The target is DNA-binding protein, histone-like, putative, from Flavobacteriales: MPITFNVISRKNPMSPSDPPKFYADIVGNGQTTLDDLAKYASTISTVSKADILAVLESTFSKIADDVADGKIVYVGEYFTLQAGGSSIGKETEAEVNASCITTLKTIFRPGKLIKDAMKLAEVKKK
The starting binder, a nanobody, with each chain numbered straight through from its first residue: QVQLQESGGGLVQPGGSLRLSCAASGDNVRIYVMGWYRQAPGHQRELVAVKSSFGIIDYTESVKGRFTISRDNARKMVYLQMNSLKPEDTAVYYCNAKVFLDRGGKYGLYDYWGQGTQVTVSS

Computed backbone of the complex, before any changes:
Amino acid sequence: MPITFNVISRKNPMSPSDPPKFYADIVGNGQTTLDDLAKYASTISTVSKADILAVLESTFSKIADDVADGKIVYVGEYFTLQAGGSSIGKETEAEVNASCITTLKTIFRPGKLIKDAMKLAEVKKK
Amino acid sequence: QVQLQESGGGLVQPGGSLRLSCAASGDNVRIYVMGWYRQAPGHQRELVAVKSSFGIIDYTESVKGRFTISRDNARKMVYLQMNSLKPEDTAVYYCNAKVFLDRGGKYGLYDYWGQGTQVTVSS
Repeated sequence: MPITFNVISRKNPMSPSDPPKFYADIVGNGQTTLDDLAKYASTISTVSKADILAVLESTFSKIADDVADGKIVYVGEYFTLQAGGSSIGKETEAEVNASCITTLKTIFRPGKLIKDAMKLAEVKKK
Repeated sequence: QVQLQESGGGLVQPGGSLRLSCAASGDNVRIYVMGWYRQAPGHQRELVAVKSSFGIIDYTESVKGRFTISRDNARKMVYLQMNSLKPEDTAVYYCNAKVFLDRGGKYGLYDYWGQGTQVTVSS
């Protein structure tokens, strides 16, 4: 099924007398859950759903733990995950400590397999 | 090492109820899936119900609406509330836990089983 979009309009608030411009707004097309993935994998294999759930849940728990430990997690050609963050500045090197970190976040980078799938994706007006 | 101890089996009349309990003990390991299987004489062991550590539940079709699995992850307990029991539910019920750990240099997914508890449904 293709990716779909709605048409939306926006005015420039700095120039309210100008006519609005129109943009494509990508819309969601349902969801796939971990339960759905485990059921799918069970359906196409000889492995029980219970075993697949144990594998998937332990794998994602390990990914979360390793990211929180500052490791870069490489998931084959699919993606990478790692911690990232922001810091305030200090006048001297000695003043820098953990409290300088203002945000702590995850950084997702799509890999070749995801990028290639997106290059082939079709887009359709809803 | 993980050890499983079941309790709560017994003899009941058709339409009755039983509650099975299973406690896991042993090393500090995460148990990713816990649940119940059953085996009647002359039959293969079959899935009854499982619950993952993230709360995903799966039941065999014949018990849906009658059995309810619940799980206490912190206490490593799993429970099976069995209502509207039928003679075909008669079996030995086994607790199961699926754990990832290192056993003798072989890291992998291991199944641990209890010794089983008899459930008999008869008039």
Structures and outcomes here are all computed, not measured: likely, but unverified.

Assume Y107L were introduced into the template, which for now is the starting nanobody. Is binding to the target predicted to drop? Tyr107 sits in the third CDR loop (CDR3) and has no steady contact with the target.

Prediction: No, it stays about level, and the template is unchanged. Leu107 makes no steady contact either. Swapping an aromatic side chain for an aliphatic one probably matters little where neither reaches the target.

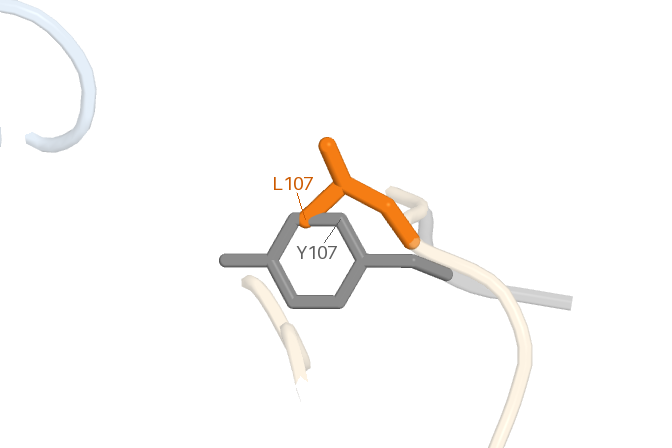
Y107L, with the old side chain in gray and the new one in orange; target residues would be blue, but none is close enough to be drawn. Dashes in these pictures mark polar contacts in a single prediction; the text follows the consensus of the predictions, so the two can differ.

Might the F54L variant be expected to bind the target more poorly? Phe54, in CDR2, hydrogen-bonds through its backbone to the target's Glu57, and its side chain packs against the same residue.

Prediction: No; it should bind better, and F54L joins the template. Leu54 keeps both contacts, while the binder's Phe100 loses its packing on the target's Ala54. The contacts don't account for the gain; perhaps a smaller, non-aromatic side chain simply suits this spot.

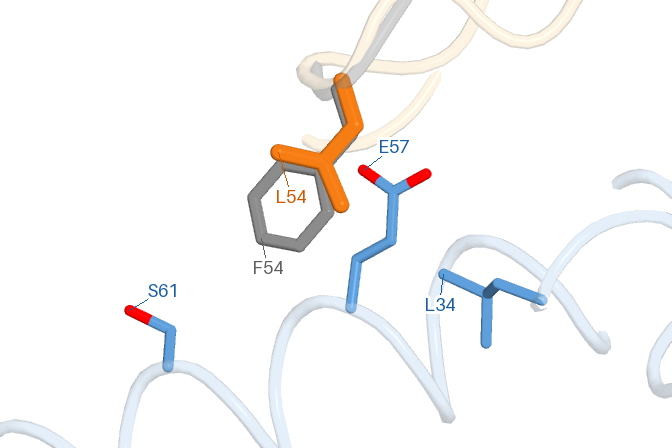
F54L, drawn with the target's Leu34, Glu57 and Ser61.

What's the binding verdict on D102E? Asp102 is a CDR3 residue with no steady contact to the target. The mutation keeps the negative charge and lengthens the side chain slightly.

Prediction: Indifferent, with no real change, so the template stands. Glu102 also finds no steady partner. With the charge preserved and no contact at stake, there is probably little here to gain or lose.

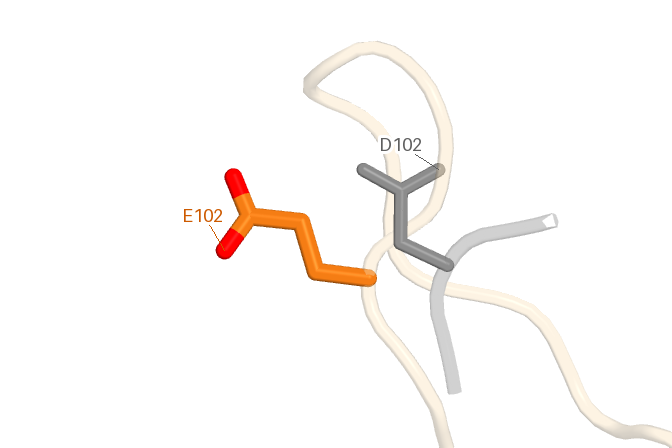
D102E, with no target residue close enough to be drawn.

Does R30K confer improved recognition of the target? In the current template Arg30, in CDR1, hydrogen-bonds to the target's Ser61. Lysine would keep the positive charge.

Prediction: No; recognition is about the same, and the template keeps Arg30. Lys30 makes only marginal contact with Ser61. Since weakening the hydrogen bond costs so little, that bond probably contributes little to the predicted binding.

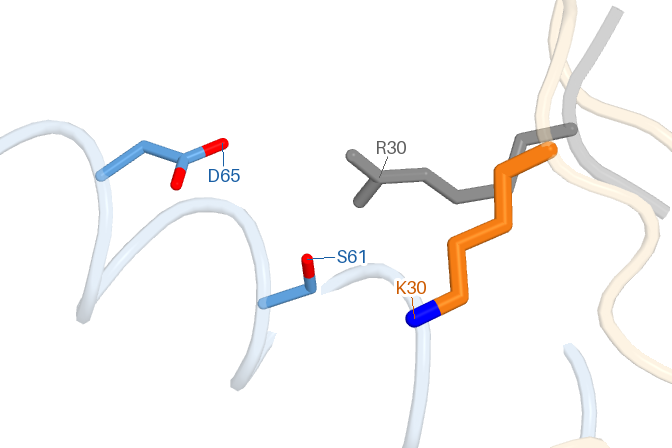
R30K, drawn with the target's Ser61 and Asp65.

Assume I57E were introduced. Is binding to the target predicted to drop? Ile57 lies in CDR2 but has no steady contact with the target, so the mutation puts a negative charge where a greasy side chain had no partner.

Prediction: No, it stays about level, and the template doesn't change. Glu57 of the binder just grazes the target's Lys49. The charges are opposite, but so slight a contact is probably too weak to help.

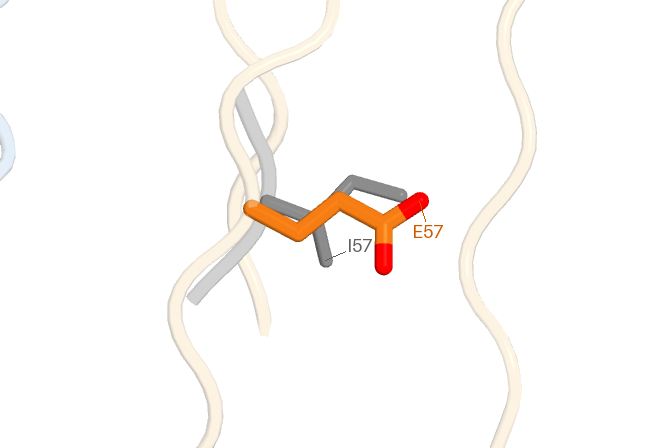
I57E, with no target residue close enough to be drawn.

Might the I56L variant be expected to bind the target more poorly? Ile56, in CDR2, packs against the target's Leu34, Asp35 and Leu53. Leucine is just as greasy and has the same number of atoms, but it branches one carbon farther from the backbone.

Prediction: Yes, much poorer binding is expected, so Ile56 stays. Leu56 packs against the same three residues, so the contacts don't explain the loss. The difference in branching is one possible cause, if the fit here is tight.

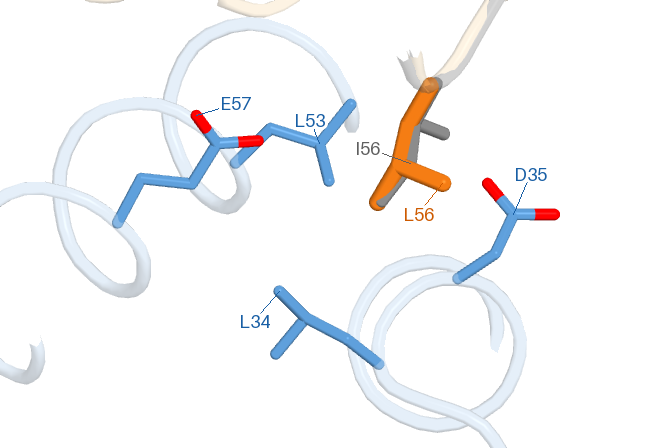
I56L, drawn with the target's Leu34, Asp35, Leu53 and Glu57.

What's the binding verdict on F100W? Phe100, in CDR3, packs against the target's Val55 and Ser58. Tryptophan is also aromatic, but larger.

Prediction: Indifferent, with no real change; the template keeps Phe100. Trp100 packs against the same two residues. One bulky aromatic side chain has replaced another, and the extra size seems to bring no new benefit.

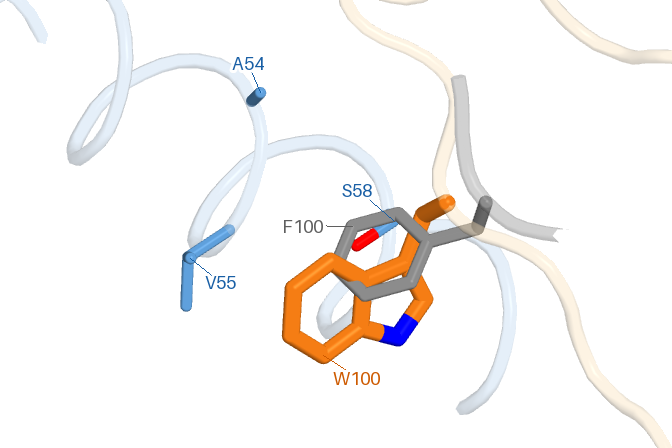
F100W, drawn with the target's Ala54, Val55 and Ser58.

Does R30L confer improved recognition of the target? Arg30 still hydrogen-bonds to the target's Ser61. This mutation removes the positive charge as well as the hydrogen-bonding group.

Prediction: No; recognition is about the same, and the template stands. Leu30 has no steady contact, though the binder's Val33 now packs against the target's Ala50. As with lysine, the lost hydrogen bond appears to have been worth little.

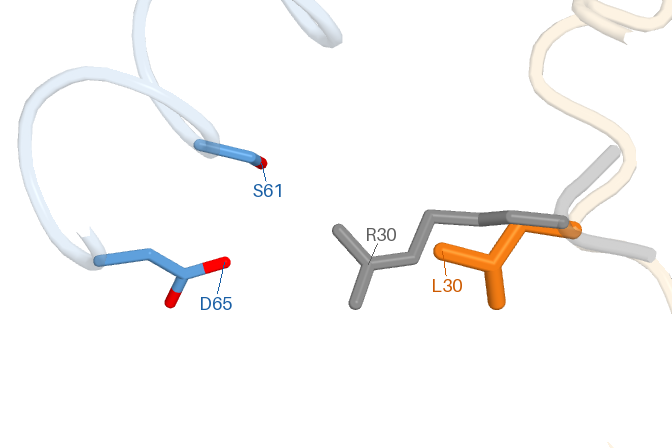
R30L, drawn with the target's Ser61 and Asp65.

Assume L54Y were introduced. Is binding to the target predicted to drop? Leu54 holds the target's Glu57 through a backbone hydrogen bond and side-chain packing. Tyrosine brings back an aromatic ring, this time with a hydroxyl.

Prediction: Yes, it drops sharply, and the template keeps Leu54. Tyr54 retains both contacts and adds a hydrogen bond to the target's Ser61, but the binder's neighboring Ser53 loses its backbone hydrogen bond to Glu57. The bulky ring may disturb the loop by more than the new bond repays.

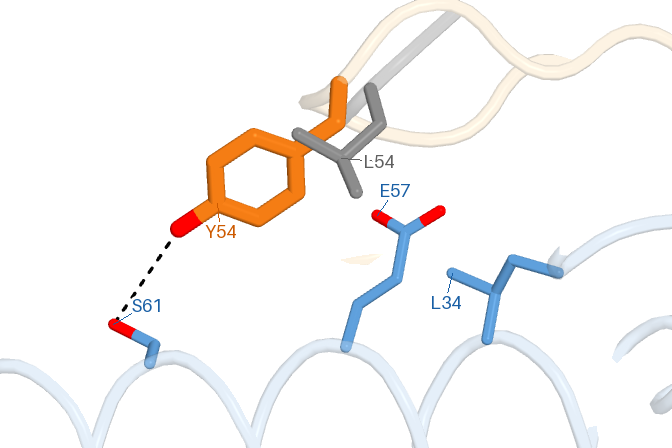
L54Y, drawn with the target's Leu34, Glu57 and Ser61.

Might the F100V variant be expected to bind the target more poorly? Phe100 packs against the target's Val55 and Ser58, and valine is much smaller and not aromatic.

Prediction: No; it should bind better, and F100V joins F54L in the template. Val100 makes only slight contact with Ser58, while the binder's Arg30 now forms a salt bridge with the target's Asp65. The contacts don't settle the reason, though a smaller side chain may be easier to accommodate here.

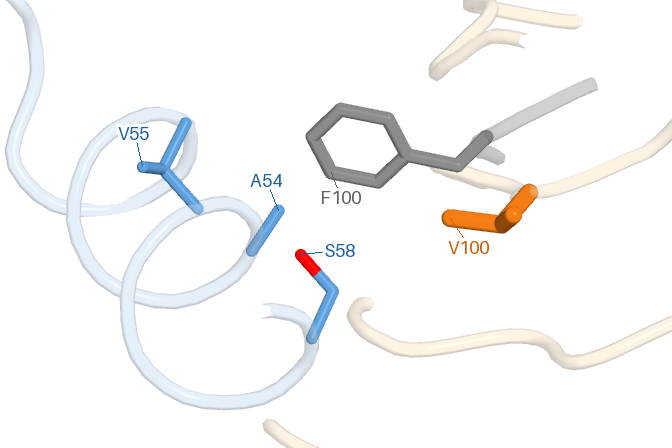
F100V, drawn with the target's Ala54, Val55 and Ser58.

What's the binding verdict on R30H? Arg30 now has its salt bridge with the target's Asp65. Histidine is shorter and largely uncharged at neutral pH.

Prediction: Indifferent, with no real change, so the template keeps Arg30. His30 has no steady contact with the target. Losing the salt bridge costs almost nothing, which suggests that it adds little to the predicted binding.

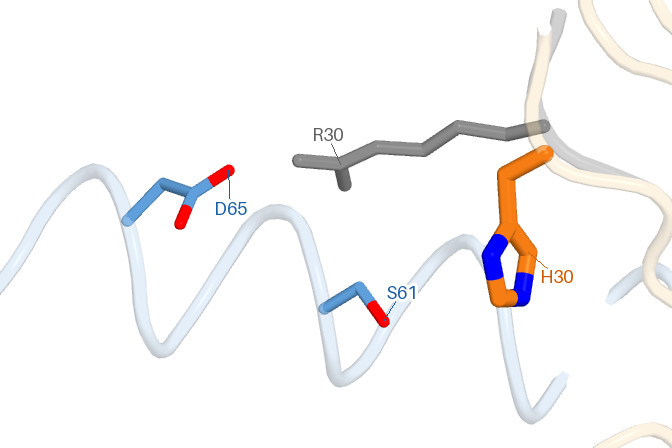
R30H, drawn with the target's Ser61 and Asp65.

Does S52Y confer improved recognition of the target? Ser52, in CDR2, packs against the target's Leu53 and hydrogen-bonds to its Glu57. Tyrosine keeps a hydroxyl, but on a far larger side chain.

Prediction: No, recognition worsens greatly, and Ser52 stays. The model can't place this mutant on the target with confidence, so there are no new contacts to interpret. Tyrosine is probably too big for a place that holds a small serine.

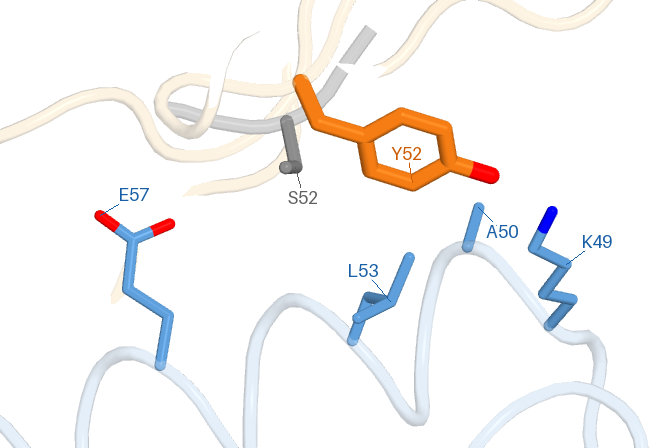
S52Y, drawn with the target's Lys49, Ala50, Leu53 and Glu57.

Assume R30T were introduced. Is binding to the target predicted to drop? Arg30 has its salt bridge with the target's Asp65, while threonine is short and uncharged.

Prediction: No, it stays about level, and the template is unchanged. Thr30 makes no steady contact. Once more the salt bridge disappears at no clear cost, so a charge here seems optional.

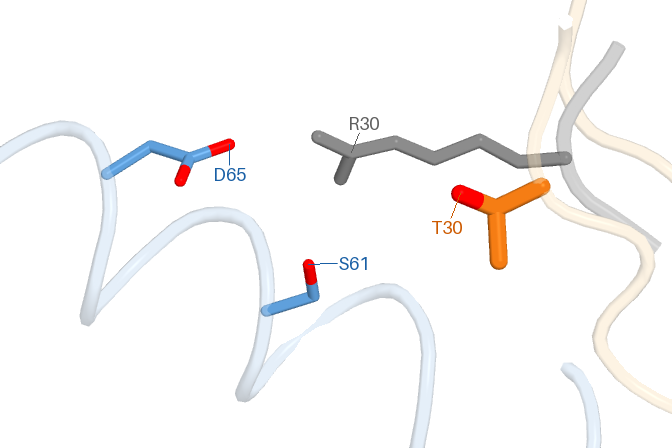
R30T, drawn with the target's Ser61 and Asp65.

Might the S52Q variant be expected to bind the target more poorly? Ser52 packs against the target's Leu53 and hydrogen-bonds to Glu57. Glutamine is also polar and able to hydrogen-bond, but it is longer.

Prediction: Yes, much poorer binding is expected, so the template keeps Ser52. Again the model finds no trustworthy placement, and the contacts can't be read. Polarity alone seems not to be enough; the added length is the likely problem.

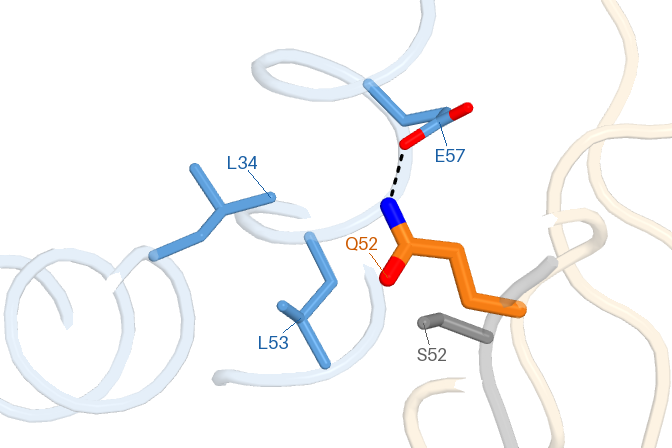
S52Q, drawn with the target's Leu34, Leu53 and Glu57.

What's the binding verdict on S52A? Ser52 has the same two partners, Leu53 and Glu57 of the target. Alanine stays small but has no hydroxyl.

Prediction: Unfavorable, with weaker binding, so Ser52 remains. Ala52 still packs against Leu53, but the hydrogen bond to Glu57 is gone, and the binder's Asp58 loses its contact with the target's Lys49. The missing hydroxyl probably accounts for at least part of the loss.

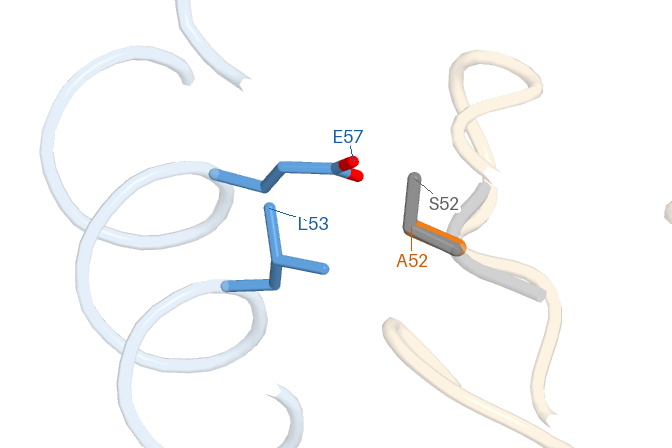
S52A, drawn with the target's Leu53 and Glu57.

Does I56Q confer improved recognition of the target? Ile56 packs against the target's Leu34, Asp35 and Leu53. Glutamine replaces its greasy side chain with a longer, polar one.

Prediction: No, recognition worsens greatly, and the template keeps Ile56. Gln56 packs only against Leu53, and the binder's Ser52 loses its own packing there. A polar side chain is probably a poor match for the two target leucines.

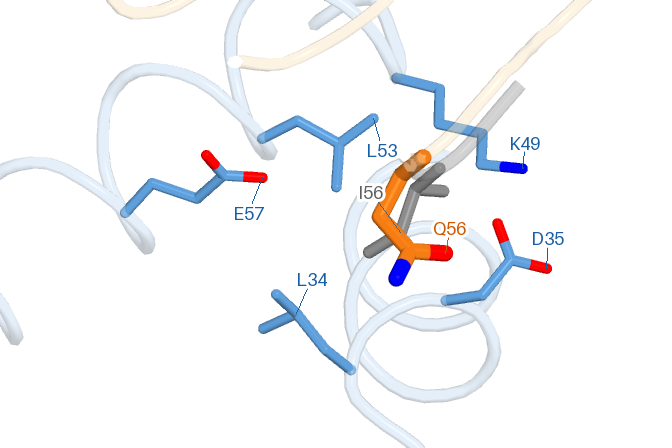
I56Q, drawn with the target's Leu34, Asp35, Lys49, Leu53 and Glu57.

Assume L54K were introduced. Is binding to the target predicted to drop? Leu54 contacts the target's Glu57 through its backbone and its side chain, and lysine would set a positive charge beside that acid.

Prediction: Yes, it drops, and Leu54 stays. Lys54 keeps both contacts. Around it, Val100 gains packing on the target's Ser58, Leu109 trades Ala54 for Asp51, and Ser52 loses Leu53. Opposite charge evidently isn't enough; the spot may prefer a compact, greasy side chain.

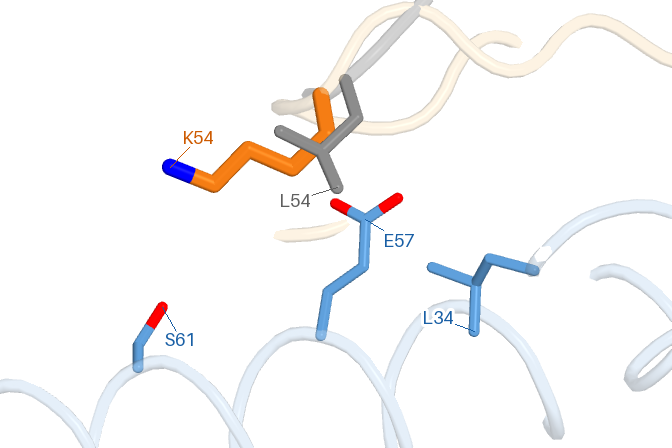
L54K, drawn with the target's Leu34, Glu57 and Ser61.

The best design overall is the template carrying F54L and F100V. It is predicted to bind far better than the starting nanobody, though the modelled interface earns only moderate confidence: QVQLQESGGGLVQPGGSLRLSCAASGDNVRIYVMGWYRQAPGHQRELVAVKSSLGIIDYTESVKGRFTISRDNARKMVYLQMNSLKPEDTAVYYCNAKVVLDRGGKYGLYDYWGQGTQVTVSS

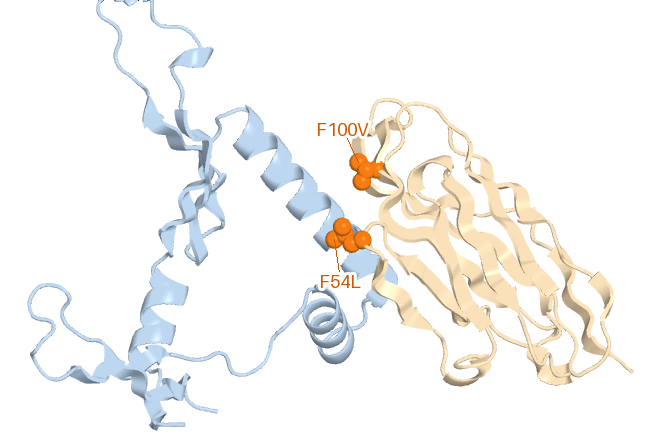
The whole final complex, with the target in pale blue, the binder in pale orange and the side chains changed by F54L and F100V as orange spheres.

What does this target want from a binder? The predictions point first to CDR2. Position 52 favors a small side chain with a hydroxyl, able to reach Glu57 of the target: alanine is predicted to be weaker, and the larger tyrosine and glutamine much weaker. Position 56 favors isoleucine against Leu34, Asp35 and Leu53, and even leucine is predicted to cost a great deal. Position 54 favors leucine over phenylalanine, tyrosine and lysine, so aromatic bulk and charge are best avoided there.

In CDR3, position 100 favors valine over phenylalanine, while tryptophan did no better than phenylalanine; the reason remains uncertain. Position 30 in CDR1 tolerates lysine, leucine, histidine and threonine, so its polar contacts look dispensable. The single mutations tried at 57, 102 and 107 also made little difference.

Some contacts remain untested. Lys98 of the binder forms a salt bridge with the target's Asp51, and Ser53 hydrogen-bonds to Glu57; both are sensible to keep. The binder's Asp111 lies near Asp51, a pairing of like charges that general chemistry advises against adding to.